# Reshaping a minibinder against a DUF1844 protein

A tyrosine flanked by leucines and methionines marks the binding site on the target, a DUF1844 domain-containing protein from an Omnitrophica bacterium. An 85-residue helical minibinder was varied against this site, with each mutant compared to the baseline, the best design up to that point. Every structure and effect described here came from a model's prediction of the interface, not from measurement.

Target sequence: MMDQENQKKVDENWKNQVNKEKKESVDSNDVYHQPTFSIFLSSLGMQAMIAMGKLENPLTKKSETNFEQARFLIDTLGVIEQKTRNNLNPEEKTLLEEYLYNLRMMYIELKKSTND

Starting binder: DEMDEEIEKLKEEAREIIEEFRKEAGGGEGPVTRLMILLLKPLLELLRRLEKSDDEEEKKQIMAEISIYIEVFRNYIEKIKEENQ

At the start, the binder's second helix laid Leu35 and Leu38 against that tyrosine, target Tyr99, and Pro42 and Leu46 against target Ile39. Its third helix met the target loop running from Leu55 to Lys61.

1. Glu45Gln left the binder about as likely to bind, by the model. This second-helix glutamate had grazed target Ile39, and the neutral glutamine only brushed target Thr36, Ser38 and Ile39. The charge seemed to matter little at this loose edge.

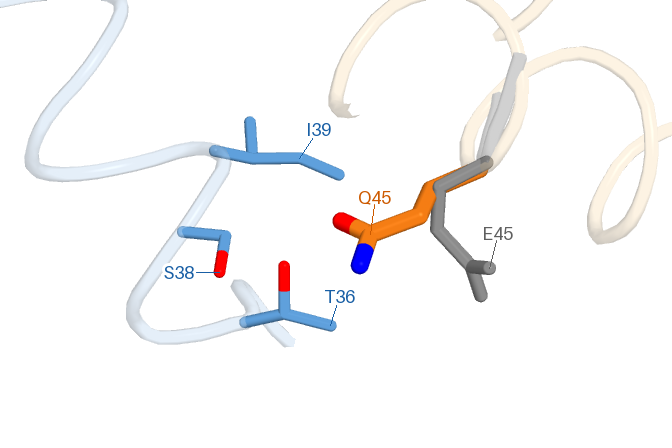
Glu45Gln, with the old binder laid onto the new pose, the old side chain in gray, the new one in orange and target Thr36, Ser38 and Ile39 in blue. Here and below, any dashes link polar atoms that lie close in one sampled model; the text counts only contacts that most of the models share.

2. Asn75Ile made binding far less likely in the model. The third-helix asparagine had formed a hydrogen bond with target Glu56, and the mutant could not be placed reliably. An isoleucine side chain cannot make that bond, which suggests that this spot on the target loop needed a polar partner.

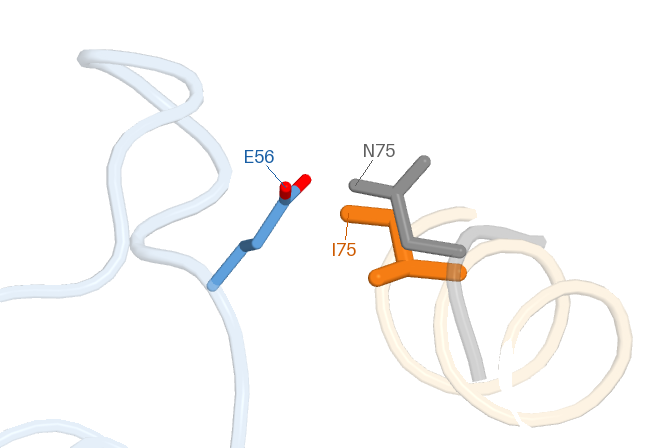
Asn75Ile beside target Glu56.

3. Asp54Asn made no real difference to the prediction. This residue lay in a binder loop, where neither the acid nor the amide kept a lasting contact with the target.

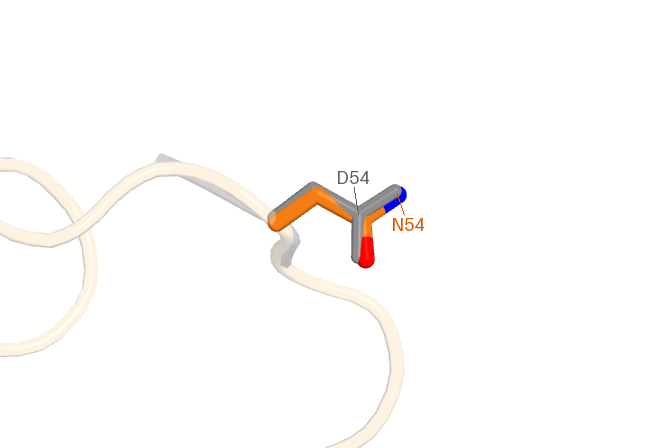
Asp54Asn, with the old binder laid onto the new pose and no target residue near enough to draw.

4. With Pro31Ser, the modelled chance of binding held steady. The proline, at the start of the second helix, had rested against target Asn102 and Met106, whereas serine only skimmed them. Close packing here was apparently dispensable.

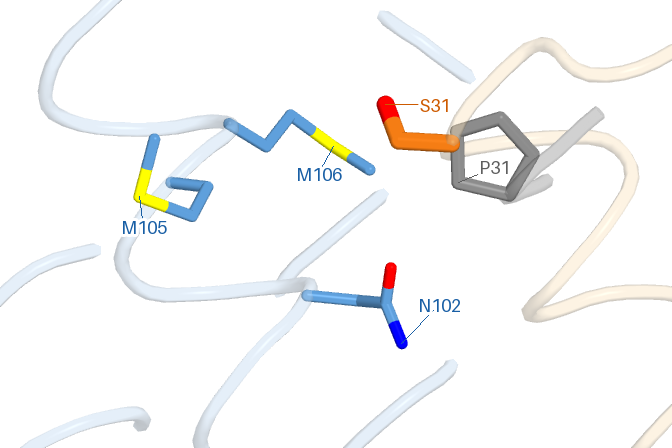
Pro31Ser with target Asn102, Met105 and Met106.

5. Pro42Lys was less likely to bind, by the model. Proline had nestled against target Ile39 and Ser42, but lysine leaned on target Ser38 and the binder shifted. New contacts formed elsewhere, while binder Leu38 left target Leu95 and binder Glu71 lost its salt bridge to target Lys61. The long, charged side chain probably did not fit where the compact ring had.

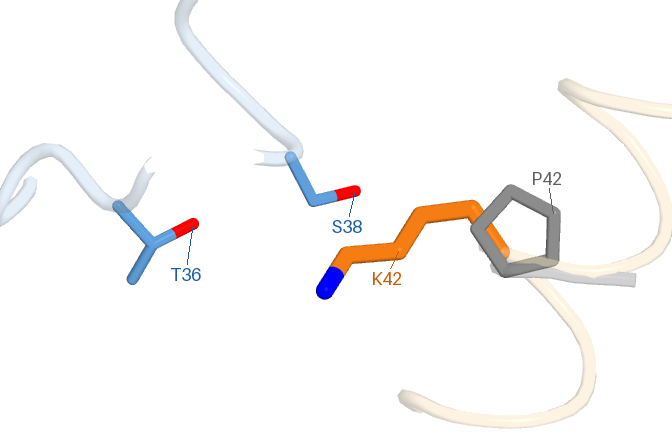
Pro42Lys with target Thr36 and Ser38, the old binder laid onto the new pose.

6. Arg34Ala lowered the predicted likelihood of binding. The second-helix arginine had made only glancing contact with target Glu98 and Asn102, and alanine still grazed the latter. Such faint contacts hardly explain the drop, though a lost attraction to the negative glutamate may have contributed.

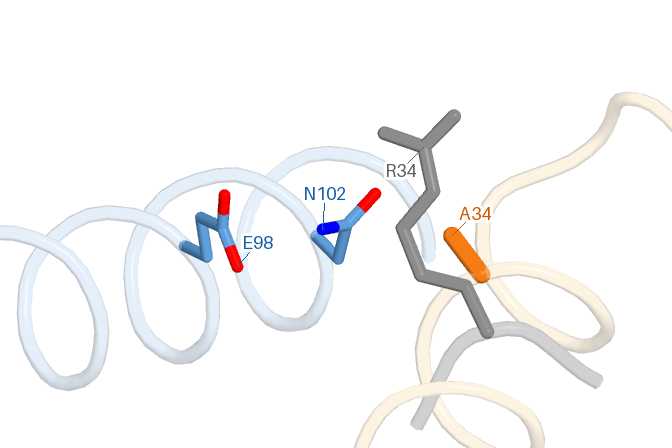
Arg34Ala near target Glu98 and Asn102.

7. The model judged Leu35Trp less likely to bind. Leucine had occupied a mostly hydrophobic pocket formed by target Met49, Tyr99, Asn102, Leu103 and Met106. No dependable arrangement emerged with tryptophan, whose double ring was presumably too large for the space.

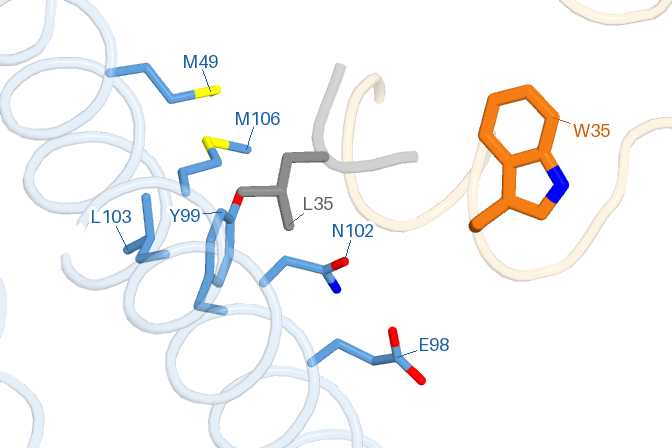
Leu35Trp laid onto the earlier design's pose, among target Met49, Glu98, Tyr99, Asn102, Leu103 and Met106.

8. Asp54Glu left the computed prospects of binding essentially unchanged. Lengthening the acid by one carbon gave this binder loop position no stable hold on the target.

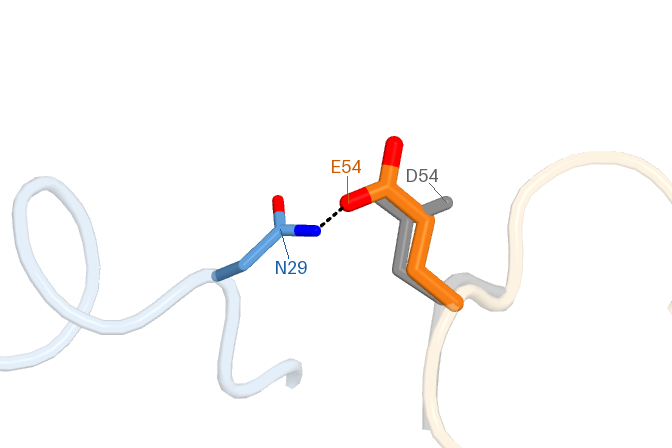
Asp54Glu and target Asn29, with the old binder laid onto the new pose.

9. Binding became less likely with Leu38Gln, according to the model. Leucine had lain against target Leu95, Glu98 and Tyr99, and the mutant's placement was uncertain. A polar amide was probably a poor substitute against the target's leucine and aromatic ring.

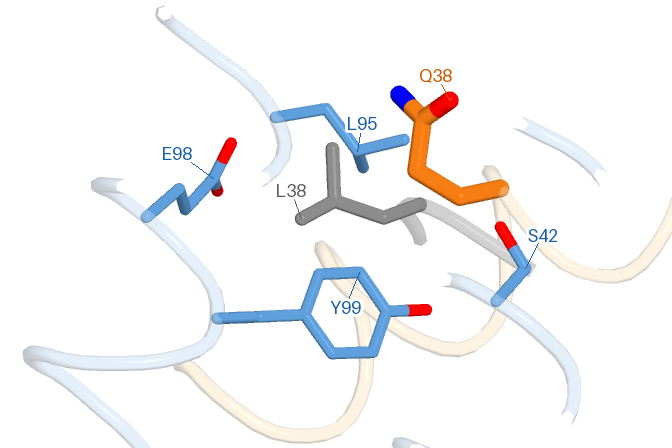
Leu38Gln with target Ser42, Leu95, Glu98 and Tyr99.

10. Leu35Val was far more likely to bind, by the model, and replaced the starting design as the baseline. Valine kept the contacts with target Met49, Tyr99, Leu103 and Met106 but gave up Asn102. Meanwhile, binder Leu39 reached target Tyr99, and binder Lys41 met target Ser38 and Leu95. Together with the tryptophan result, this suggests a tight pocket in which a smaller hydrophobic residue let the helix settle more snugly.

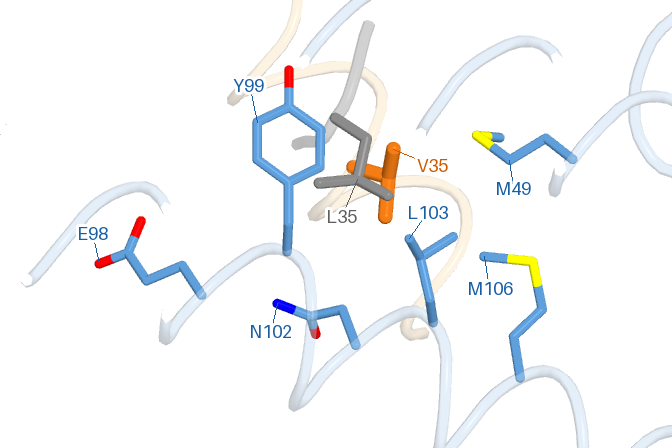
Leu35Val among target Met49, Glu98, Tyr99, Asn102, Leu103 and Met106.

11. Leu38Tyr made predicted binding far less likely. Tyrosine retained the leucine's partners and added target Thr94, and binder Arg34 gained a salt bridge to target Glu98. However, binder Val35, Leu39 and Lys41 lost their respective contacts with target Leu103, Tyr99 and Leu95. The bulky ring seems to have disturbed its neighbours' fit, so both size and hydrophobicity probably mattered here.

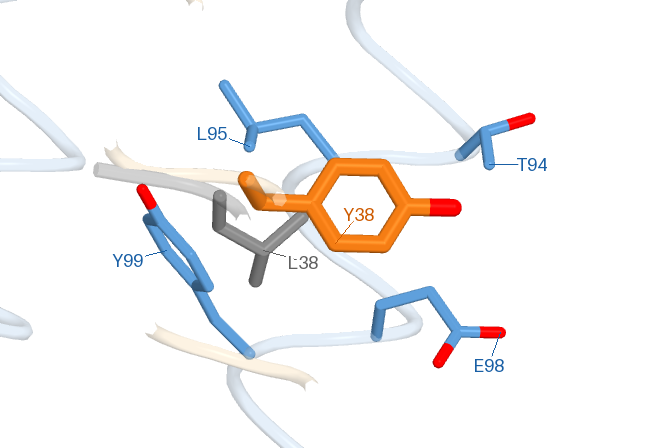
Leu38Tyr with target Thr94, Leu95, Glu98 and Tyr99.

12. Glu65Thr came out about level with the baseline in the model. The third-helix glutamate had hydrogen-bonded to target His33, while threonine held no regular contact, and binder Lys41 slipped off target Leu95. Neither interaction appeared essential.

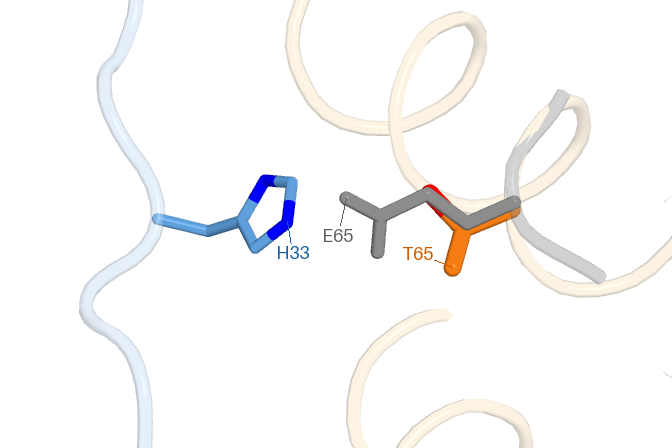
Glu65Thr beside target His33.

13. Asp54Tyr was predicted to be neither more nor less likely to bind. Even a large aromatic residue found no consistent target partner from this binder loop.

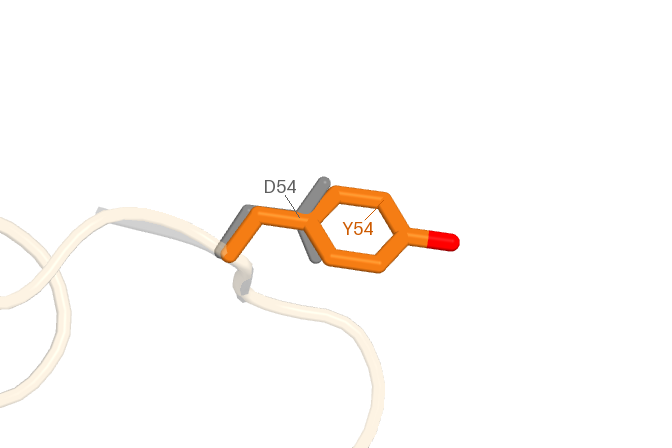
Asp54Tyr, with no target residue close enough to draw.

14. After Ile62Met, the modelled likelihood of binding stayed much the same. The third-helix isoleucine had just reached target His33, and methionine pressed against it. Binder Asp54 also met target Asn29, and binder Glu58 engaged target Tyr32 and the His33 backbone, while binder Lys41 lost target Leu95. Extra contact along this target loop brought no net benefit.

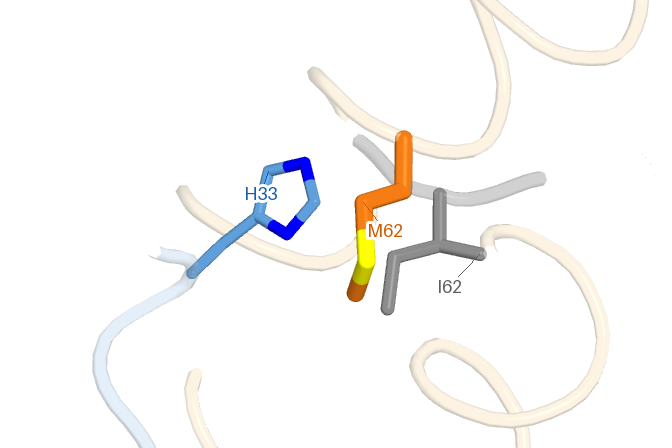
Ile62Met beside target His33.

15. Arg49Met made the binder more likely to bind, by the model, and joined Leu35Val in the baseline. The second-helix arginine had lain against target His33, hydrogen-bonding to it and to the backbone of target Gln34. Methionine rested on target Ile39 instead. Binder Pro42 gained contact with target Ser38, and binder Glu45 formed hydrogen bonds to target Thr36 and Ser38. A flexible hydrophobic partner for the isoleucine may have seated this end of the helix better.

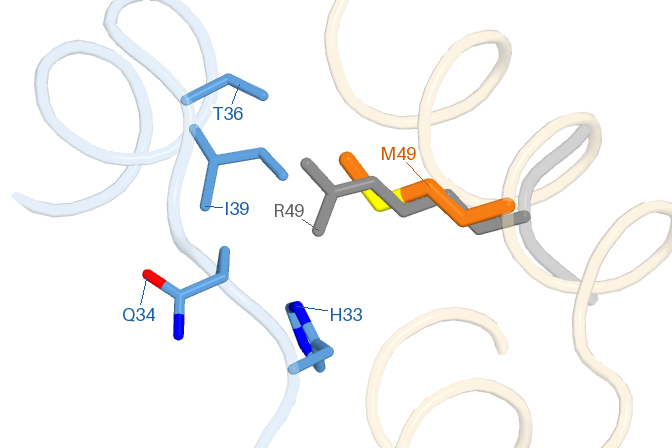
Arg49Met with target His33, Gln34, Thr36 and Ile39.

16. Glu71Arg had no appreciable effect on predicted binding. The third-helix glutamate's salt bridge to target Lys61 gave way to arginine lying against target Pro58 and Lys61, with two positive charges close together. Either the bridge contributed little or the packing may have offset its loss.

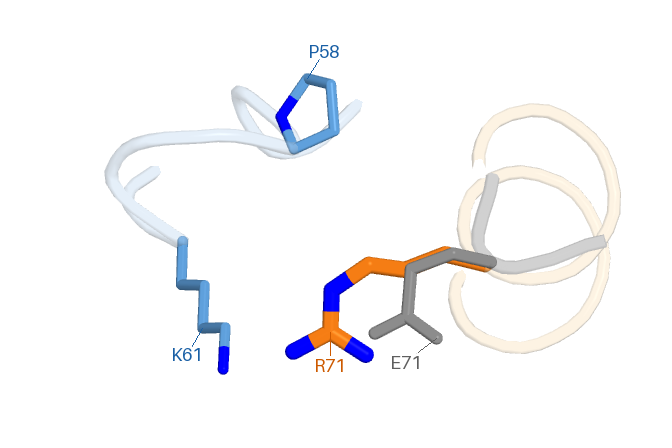
Glu71Arg with target Pro58 and Lys61.

17. The Val32Glu mutant was about as likely to bind as the baseline, in the model's view. Valine, early in the second helix, had touched target Lys54 and Met106. Glutamate kept only the lysine, and binder Pro42 lost target Ser38. The nearby positive charge may have made an acid tolerable, although no salt bridge appeared.

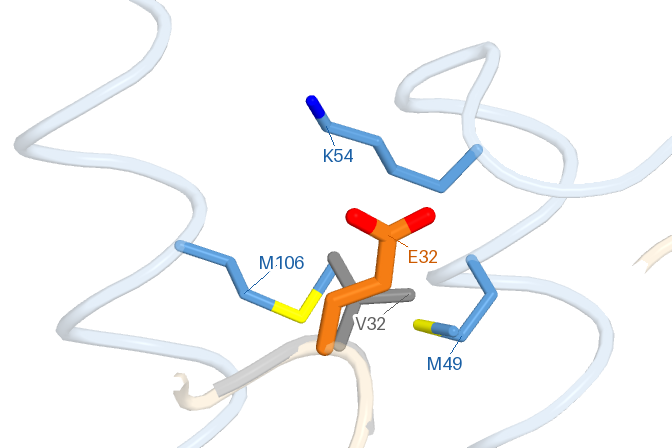
Val32Glu near target Met49, Lys54 and Met106.

18. Asn75Gln raised the computed likelihood of binding and was kept. In this baseline the asparagine only grazed target Glu56, whereas glutamine lay against that residue and hydrogen-bonded to its backbone. Binder Glu58, Ile68 and Glu71 also gained contacts with target Tyr32, Leu59 and Pro58, respectively. Glutamine preserved the amide that isoleucine had lacked, and its extra carbon probably supplied the reach.

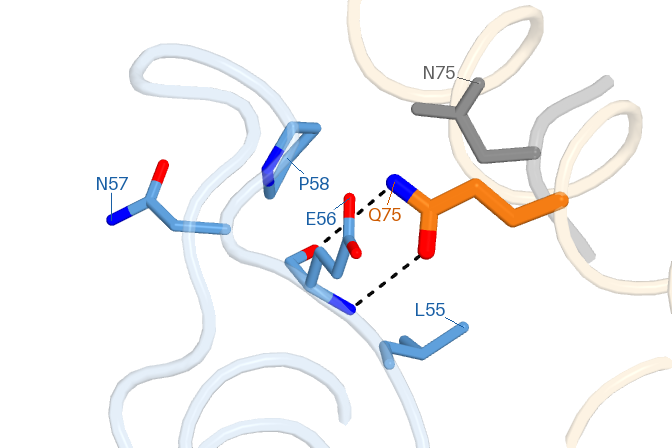
Asn75Gln with target Leu55, Glu56, Asn57 and Pro58.

The best design overall carried three replacements, Leu35Val, Arg49Met and Asn75Gln, and by the model it was far more likely to bind than the starting design.

Final binder: DEMDEEIEKLKEEAREIIEEFRKEAGGGEGPVTRVMILLLKPLLELLRMLEKSDDEEEKKQIMAEISIYIEVFRQYIEKIKEENQ

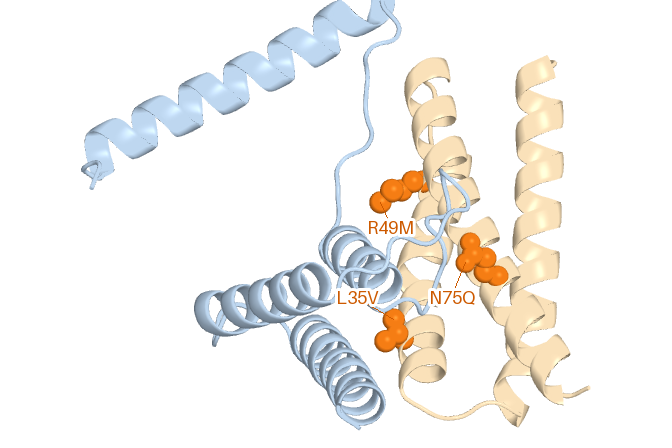
The final complex, with the target in pale blue, the binder in pale orange and the side chains that differ from the start as orange spheres.

Against this target, the predictions favored a hydrophobic second-helix face with carefully sized side chains. Binder position 35 did best with a small valine in the pocket of target Met49, Tyr99, Leu103 and Met106, and position 38 with leucine against target Leu95 and Tyr99. Around target Ile39, they preferred a compact proline at binder position 42 and methionine at 49. On the third helix, they favored an amide at position 75 long enough to reach the backbone of target Glu56. Binder Leu39, Tyr69 and Val72 covered target Met46 in the final model, but were never varied.

The predictions argued against bulky aromatics at binder positions 35 and 38, a polar amide at 38, lysine at 42, isoleucine at 75 and trimming Arg34 to alanine. They were largely indifferent to the replacements tried at binder positions 31, 32, 45, 54, 62, 65 and 71, even when a hydrogen bond or salt bridge was lost.